# Substitutions in a nanobody against a Parabacteroides glycosyl transferase

The target is a glycosyl transferase from Parabacteroides, possibly just one domain of the protein. The binder is a 118-residue nanobody (VHH). All structures and binding outcomes here are a computer model's predictions, not measurements.

Target sequence: MLIPKIIHQVWEGKDGPPPNFLLDVSQTWKEQHPDWAYVFWDGDKIDSFMRTHSEYVDVYESYRYAVQRWDMIRYLILYEYGGVYADLDYECIEPLDGLLENESCCLASDPEEHARIFNKSHIVTNAFMAVEAKHPLFKVILEHLLSDDPVQYDMDDKFNYVLETTGPYMLTRVYDNYDFKEKVRLLPASVISPLTKNEVALCIKGYMSDEELKRKLQDAVAIHYFYGSWYS

Starting nanobody: QVQLVETGGGLVQAGGSLRLSCATSGFSFTILLSGWYRQAPGKERELVASITIGGNTNYADSVKGRFTISRDNAKNTISLEMNSLKPDDTAVYYCNIRILSRGGQRNWGQGTQVTVSS

Predicted starting complex, target first:
Amino acid sequence: MLIPKIIHQVWEGKDGPPPNFLLDVSQTWKEQHPDWAYVFWDGDKIDSFMRTHSEYVDVYESYRYAVQRWDMIRYLILYEYGGVYADLDYECIEPLDGLLENESCCLASDPEEHARIFNKSHIVTNAFMAVEAKHPLFKVILEHLLSDDPVQYDMDDKFNYVLETTGPYMLTRVYDNYDFKEKVRLLPASVISPLTKNEVALCIKGYMSDEELKRKLQDAVAIHYFYGSWYS
Amino acid sequence: QVQLVETGGGLVQAGGSLRLSCATSGFSFTILLSGWYRQAPGKERELVASITIGGNTNYADSVKGRFTISRDNAKNTISLEMNSLKPDDTAVYYCNIRILSRGGQRNWGQGTQVTVSS
């Protein structure tokens, strides 16, 4: 398997440990992958890692918003080590071994409803990414981050600024312009985000039948809860 | 109000077999993961076997080839077939489910004793 059997999750920990919901959900990745390595990146590990990657430090420390640092660090971790990155609000419901067996890079689409709301043709999420170490696409992502001067985006519009500079909208543009897309598998939302944010809310309130849920989850390996903790 | 009831435990000779059953009940939810755990006196609770919503199974190394987990959605039961039992399999066996819910909460049964004599 070209993609290393390593799961990476990140919680900087500036404001304390993750809420219990995120701890419970994030543990599912270890549980479904007992023979994989698992790395939980806290602030100390991130700081130590960045000290050995000095060429990225100036850009990393220049970001106005902490979530931009969290976006950059996941790309850099995956470039260095490869493996799987998943946000803490992803629940793993099936092991990834079969999905990733013959792949060098797997990215994933957000639900079409989310793209429509923001007038995008599609969104490639950075909340779940699986890739071999030193993959050329991730080199392109990092080179973009090092050279970008994002004067065209309103820095005071935090949500859009983050998404366009380091987040999924930036990733979508890099992916769309990548010359070797045939070497990247773009997973449909049904695989790693089978429920929209609104559908998750309905499920939690008990408004979605068991039959409907089973149908929506039939091809899924993960569920994204869209917890939204970075907005605060 | 999820209810889990384990049955099928008991005393058995080494080399023998048992079938554990867990009756599950609940409304308006989907079971994402079903599992059997065990706890021997003075030891931590350990995973024995699990089965995902898609039917993917996982087993502790100590039970591979001897134990089989299965799920019957029509009967809302989770079963553990235990063959070639060893004294080291002696423990209280608990079933557990993880459901799609806000808390990601795990739900445990009361447990059933399995004792394997030499």

The site combines helices, strands and loops. It includes the target's acidic E31, E91 and E94, and a largely hydrophobic patch around C203, L213, I223 and Y225.

Numbering runs sequentially along each chain, with no antibody scheme. Each step modifies the parent, meaning the best design so far.

## Step 1: R98→Q

Logged R98→Q in CDR3. Predicted affinity for the target: worsened.

In the parent, R98 lies against the target's T28 and E91 and forms a salt bridge with E91. Glutamine is shorter and neutral, and the model cannot place the variant reliably. The missing charge pair is a likely cause. The parent stays.

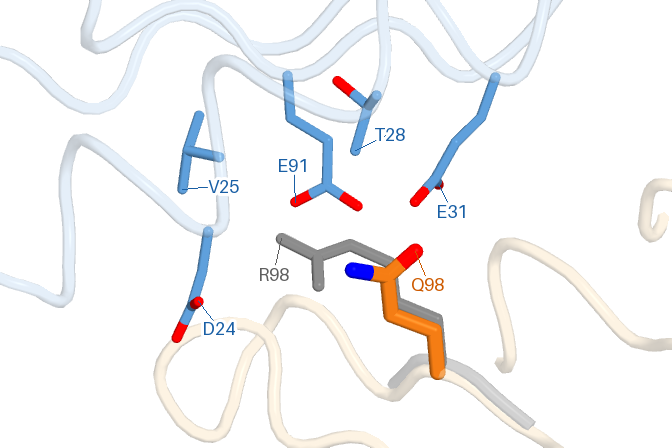
R98→Q overlaid on the parent's pose near target T28, E31 and E91, with the old side chain gray, the new one orange and target residues blue. Only one of the repeated predictions is pictured each time, with dashes for its possible hydrogen bonds; only those that persist from model to model count as bonds in the text.

## Step 2: N58→V and I99→T

So, the variant with N58→V in CDR2 and I99→T in CDR3 versus the parent: it is predicted to bind tighter.

N58 only grazes the target's E31 and P34, whereas valine settles against Q32 and P34, whose ring suits a small nonpolar neighbour. Position 99 makes no consistent contact with either side chain. The binder's L100 also reaches target I223, although its D61 comes close to the like-charged D35.

Valine offers the more visible explanation, but the two substitutions are not tested separately. Both carry forward.

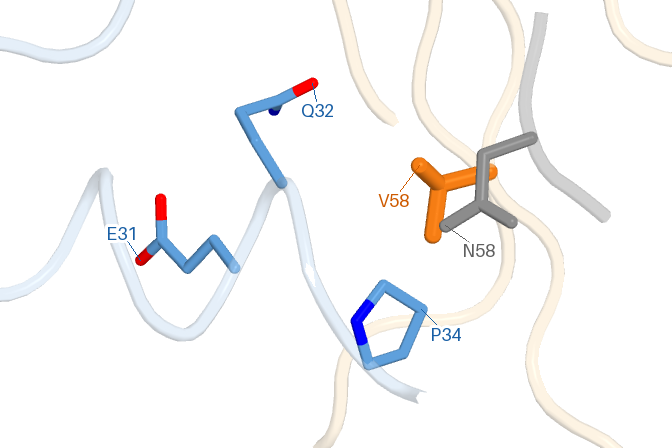
N58→V beside target E31, Q32 and P34.

## Step 3: L32→A

The L32→A change in CDR1 seems to hurt predicted binding badly.

The parent's L32 rests on target I223, a pairing that shields greasy surfaces from water. Alanine's methyl group probably cannot span the gap, though the variant has no dependable pose in which to check this. Leucine stays.

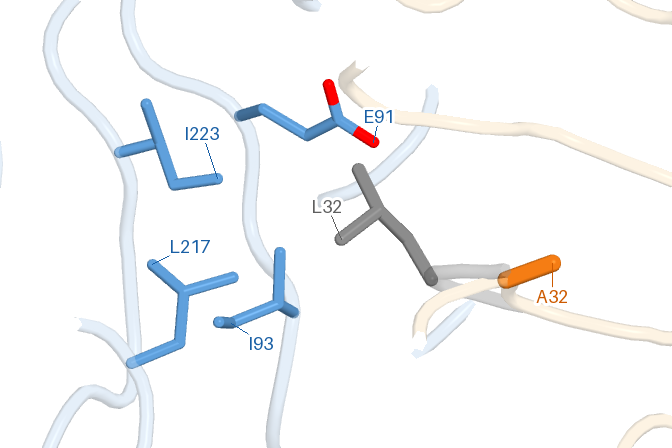
L32→A overlaid on the parent's pose near target I93, L217 and I223.

## Step 4: Q105→E

With Q105→E in CDR3, the modelled grip on the target is far looser than before.

Q105 just brushes target D24. Glutamate has nearly the same shape but would put a negative charge beside that aspartate. Repulsion is plausible, although the variant's placement is too uncertain to show it. The substitution is dropped.

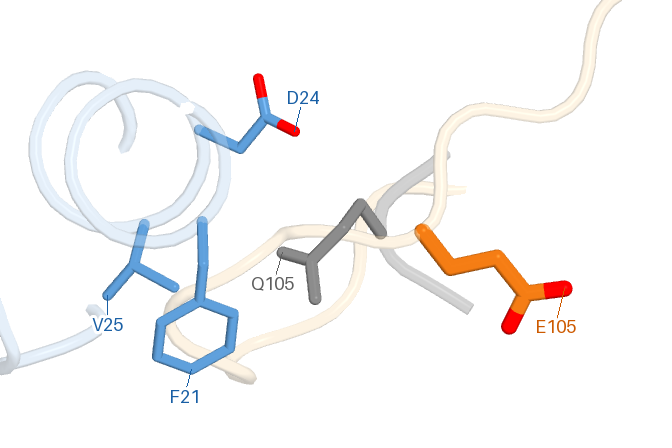
Q105→E overlaid on the parent's pose near target F21, D24 and V25.

## Step 5: L33→I

Here the binder carries L33→I in CDR1, and it underperforms the parent in predicted binding.

L33 makes only glancing contact with the target's E31 and Q32. Isoleucine meets target I93 instead, and the pose shifts. The binder's T30 leaves L213 and K214, and its N56 leaves P95. Branching close to the backbone may fit poorly here, so that the new contact costs more than it returns. The parent stays.

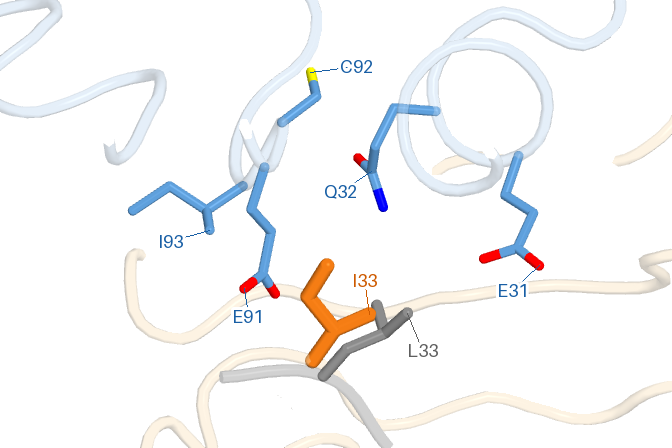
L33→I with target E31, Q32, E91 and I93.

## Step 6: R98→L and R106→Y

R98→L and R106→Y, applied together in CDR3, yield a much looser binder in the prediction.

The parent's R98 pairs with target E91, and its R106 with target E31. Neither replacement can form a salt bridge, and no trustworthy pose emerges. Removing both positive charges from an acidic surface probably explains the drop, but each one's share is unknown. Both arginines stay.

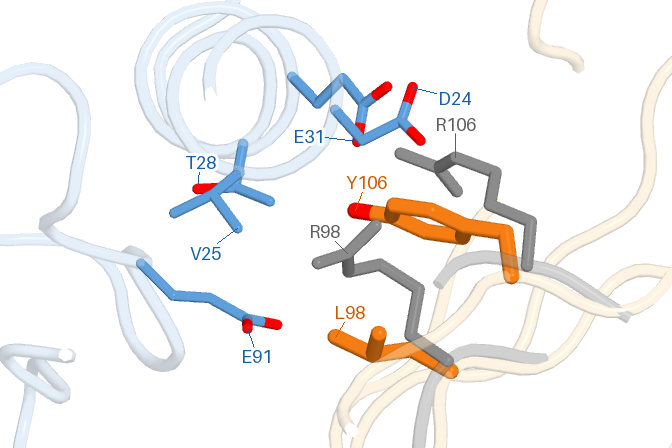
R98→L and R106→Y overlaid on the parent's pose near target D24, T28, E31 and E91.

## Step 7: G54→R

Logged G54→R in CDR2. Predicted affinity for the target: greatly improved.

Glycine offers only a backbone hydrogen bond to target E94. Arginine keeps it, adds a salt bridge to E94, and lies along E94 and D219. It also hydrogen-bonds to the target backbone at L217, Q218 and A220. A long, positive side chain rich in hydrogen-bond donors appears well matched to these carboxylates and carbonyls.

Elsewhere, the binder's S101 engages target F21 and Y225, its N56 slips off P95, and its D61 moves away from D35. R54 carries forward.

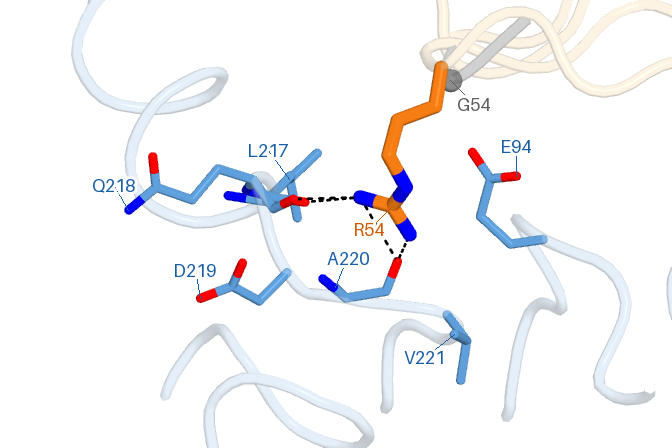
G54→R with target E94, L217, Q218, D219 and A220.

## Step 8: L33→G

So, the CDR1 variant L33→G versus the parent: it is expected to bind tighter.

L33 now only skims target Q32, and glycine makes no lasting contact. The gains lie elsewhere: the binder's F29 meets G206, and its framework Y37 touches and hydrogen-bonds to E31. In exchange, T30 loses its hydrogen bonds to target D210, and L32 leaves target I93.

Together with step 5, this suggests that bulk at position 33 hinders seating, or that the loop benefits from glycine's flexibility. G33 carries forward.

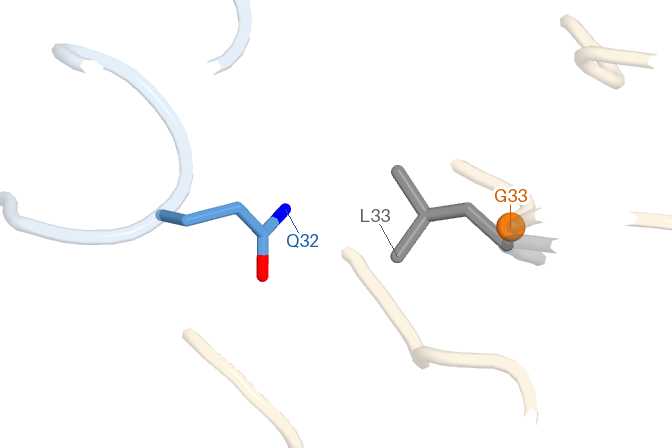
L33→G near target Q32.

## Step 9: L100→W

The L100→W change in CDR3 seems to hurt modelled binding severely.

L100 nestles among the target's L195, C203, L213, I223 and Y225. Tryptophan touches all of these, reaches V200 and hydrogen-bonds to the C203 backbone. The binder's T30 also regains D210, and its R98 bonds to the D24 backbone. However, the binder-to-target contacts F29–G206, S50–Q32 and G103–Y227 disappear.

The large ring may wedge the surfaces out of their preferred fit, although the contacts alone do not explain so large a drop. Leucine stays.

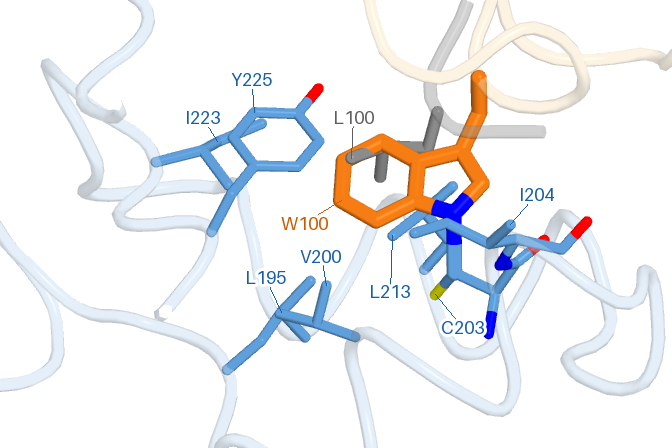
L100→W among target L195, V200, C203, L213, I223 and Y225.

## Step 10: R98→Q

With the CDR3 substitution R98→Q on the current parent, the predicted grip is far looser than before.

This time there is a pose to inspect. Glutamine touches and hydrogen-bonds to target E91, but the salt bridge and the T28 contact are gone. The binder's F29, S50 and L100 also lose G206, Q32 and L195, respectively. A neutral hydrogen bond appears to be a poor replacement for arginine's charge and reach, consistent with steps 1 and 6. R98 stays.

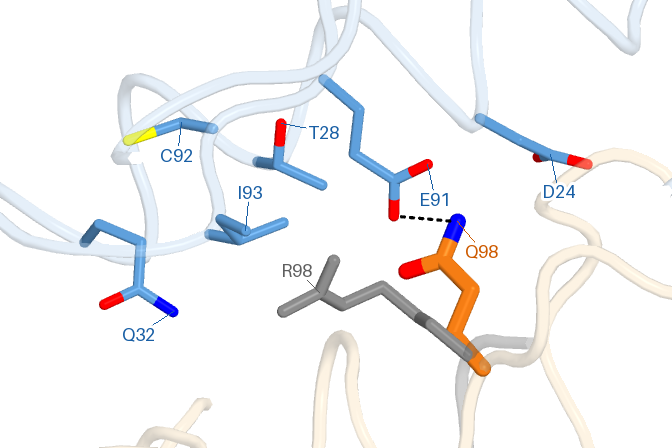
R98→Q with target T28, Q32 and E91.

## Step 11: S28→P and G103→Y

Here the binder carries S28→P in CDR1 and G103→Y in CDR3, and it is predicted to bind less well than the parent.

Serine and proline both sit at the fringe of target D210. Tyrosine lies against the target's F21, I204 and Y225, but glycine's backbone hydrogen bond to Y227 is lost. So are the binder's S50–Q32 and R106–D24 hydrogen bonds and its Q105–F21 contact. Either substitution could be responsible, and neither is kept.

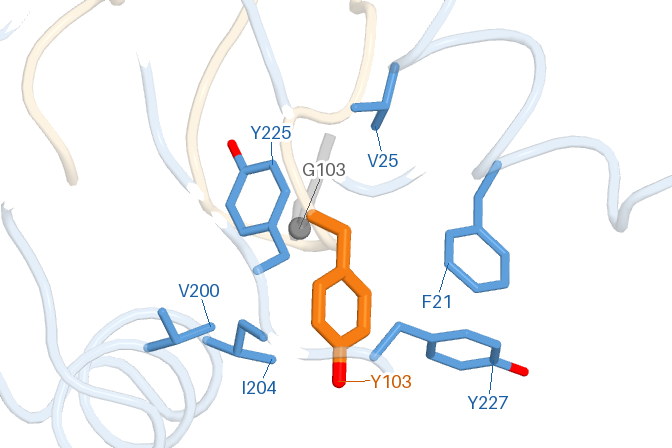
G103→Y with target F21, I204, Y225 and Y227.

## Step 12: G103→W

G103→W, applied alone in CDR3, yields a looser binder in the model.

Like tyrosine, tryptophan covers the target's F21, I204 and Y225 while giving up the backbone bond to Y227. The binder's T30 recovers its hydrogen bonds to D210. Burying more aromatic surface apparently does not make up for what glycine provides. The parent stays.

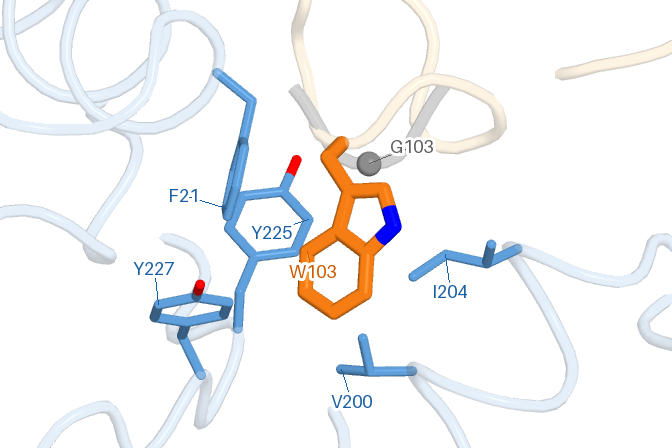
G103→W with target F21, I204, Y225 and Y227.

## Step 13: L100→I

Logged L100→I in CDR3. Predicted affinity for the target: about the same.

Isoleucine keeps the target's C203, L213 and I223 but misses L195 and Y225. An aliphatic side chain of leucine's size seems sufficient for this patch. The F29–G206 and S50–Q32 contacts also vanish at little apparent cost, so their loss is a weak explanation for the declines in other steps. Leucine is retained.

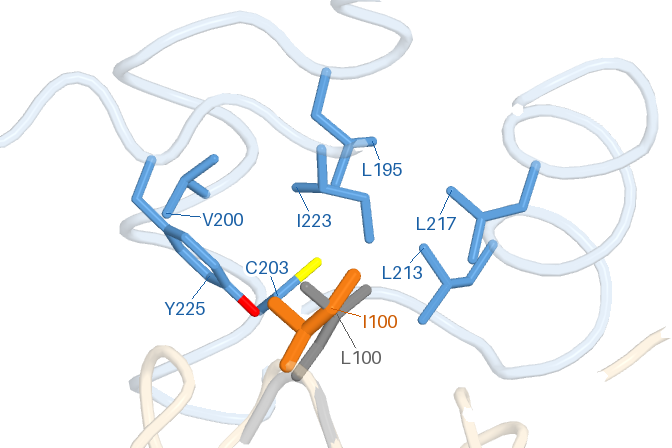
L100→I among target L195, C203, L213, I223 and Y225.

## Step 14: G103→A

So, the CDR3 variant G103→A versus the parent: it is predicted to bind more weakly.

Alanine touches the target's F21 and Y225, and again the Y227 backbone bond is lost. The binder's K64 and R106 gain salt bridges to D35 and D24, while its F29, S50 and L100 lose G206, Q32 and L195.

Since even a methyl group fares worse, the loop may need a close approach or a backbone shape that glycine best allows. G103 stays.

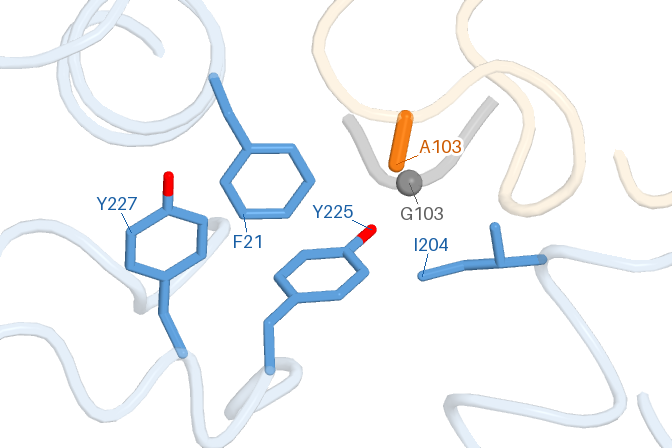
G103→A with target F21, Y225 and Y227.

## The best design and what the target wants

The best design comes from step 8 and carries L33→G, G54→R, N58→V and I99→T. It is predicted to bind far better than the start, with a confidently modelled interface.

Final nanobody: QVQLVETGGGLVQAGGSLRLSCATSGFSFTILGSGWYRQAPGKERELVASITIRGNTVYADSVKGRFTISRDNAKNTISLEMNSLKPDDTAVYYCNIRTLSRGGQRNWGQGTQVTVSS

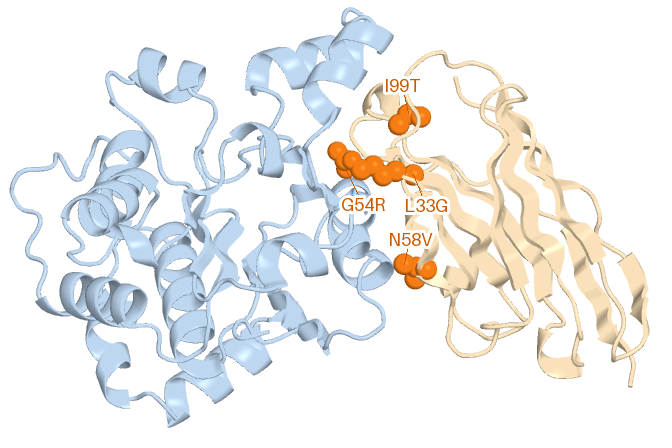
The final complex, with the target pale blue, the binder pale orange and side chains that differ from the start as orange spheres.

The predictions favor positive charge facing the target's glutamates. The binder's R54 pairs with E94 and bonds to the neighbouring target backbone, while R98 pairs with E91. R106 pairs with E31, though it is never tested alone.

On the hydrophobic patch, they favor medium-sized aliphatic side chains: leucine at binder position 32 against I223, and leucine or isoleucine at 100 against C203, L213 and I223. Glycine is preferred at 33, where it may ease seating, and at 103, where its backbone bonds to Y227. V58, against Q32 and P34, is supported only jointly with T99.

The predictions argue against neutralizing R98, shrinking L32 to alanine, or placing an acid at 105 near target D24. They also disfavor isoleucine at 33, tryptophan at 100 and every side chain tried at 103, even though each makes new contacts.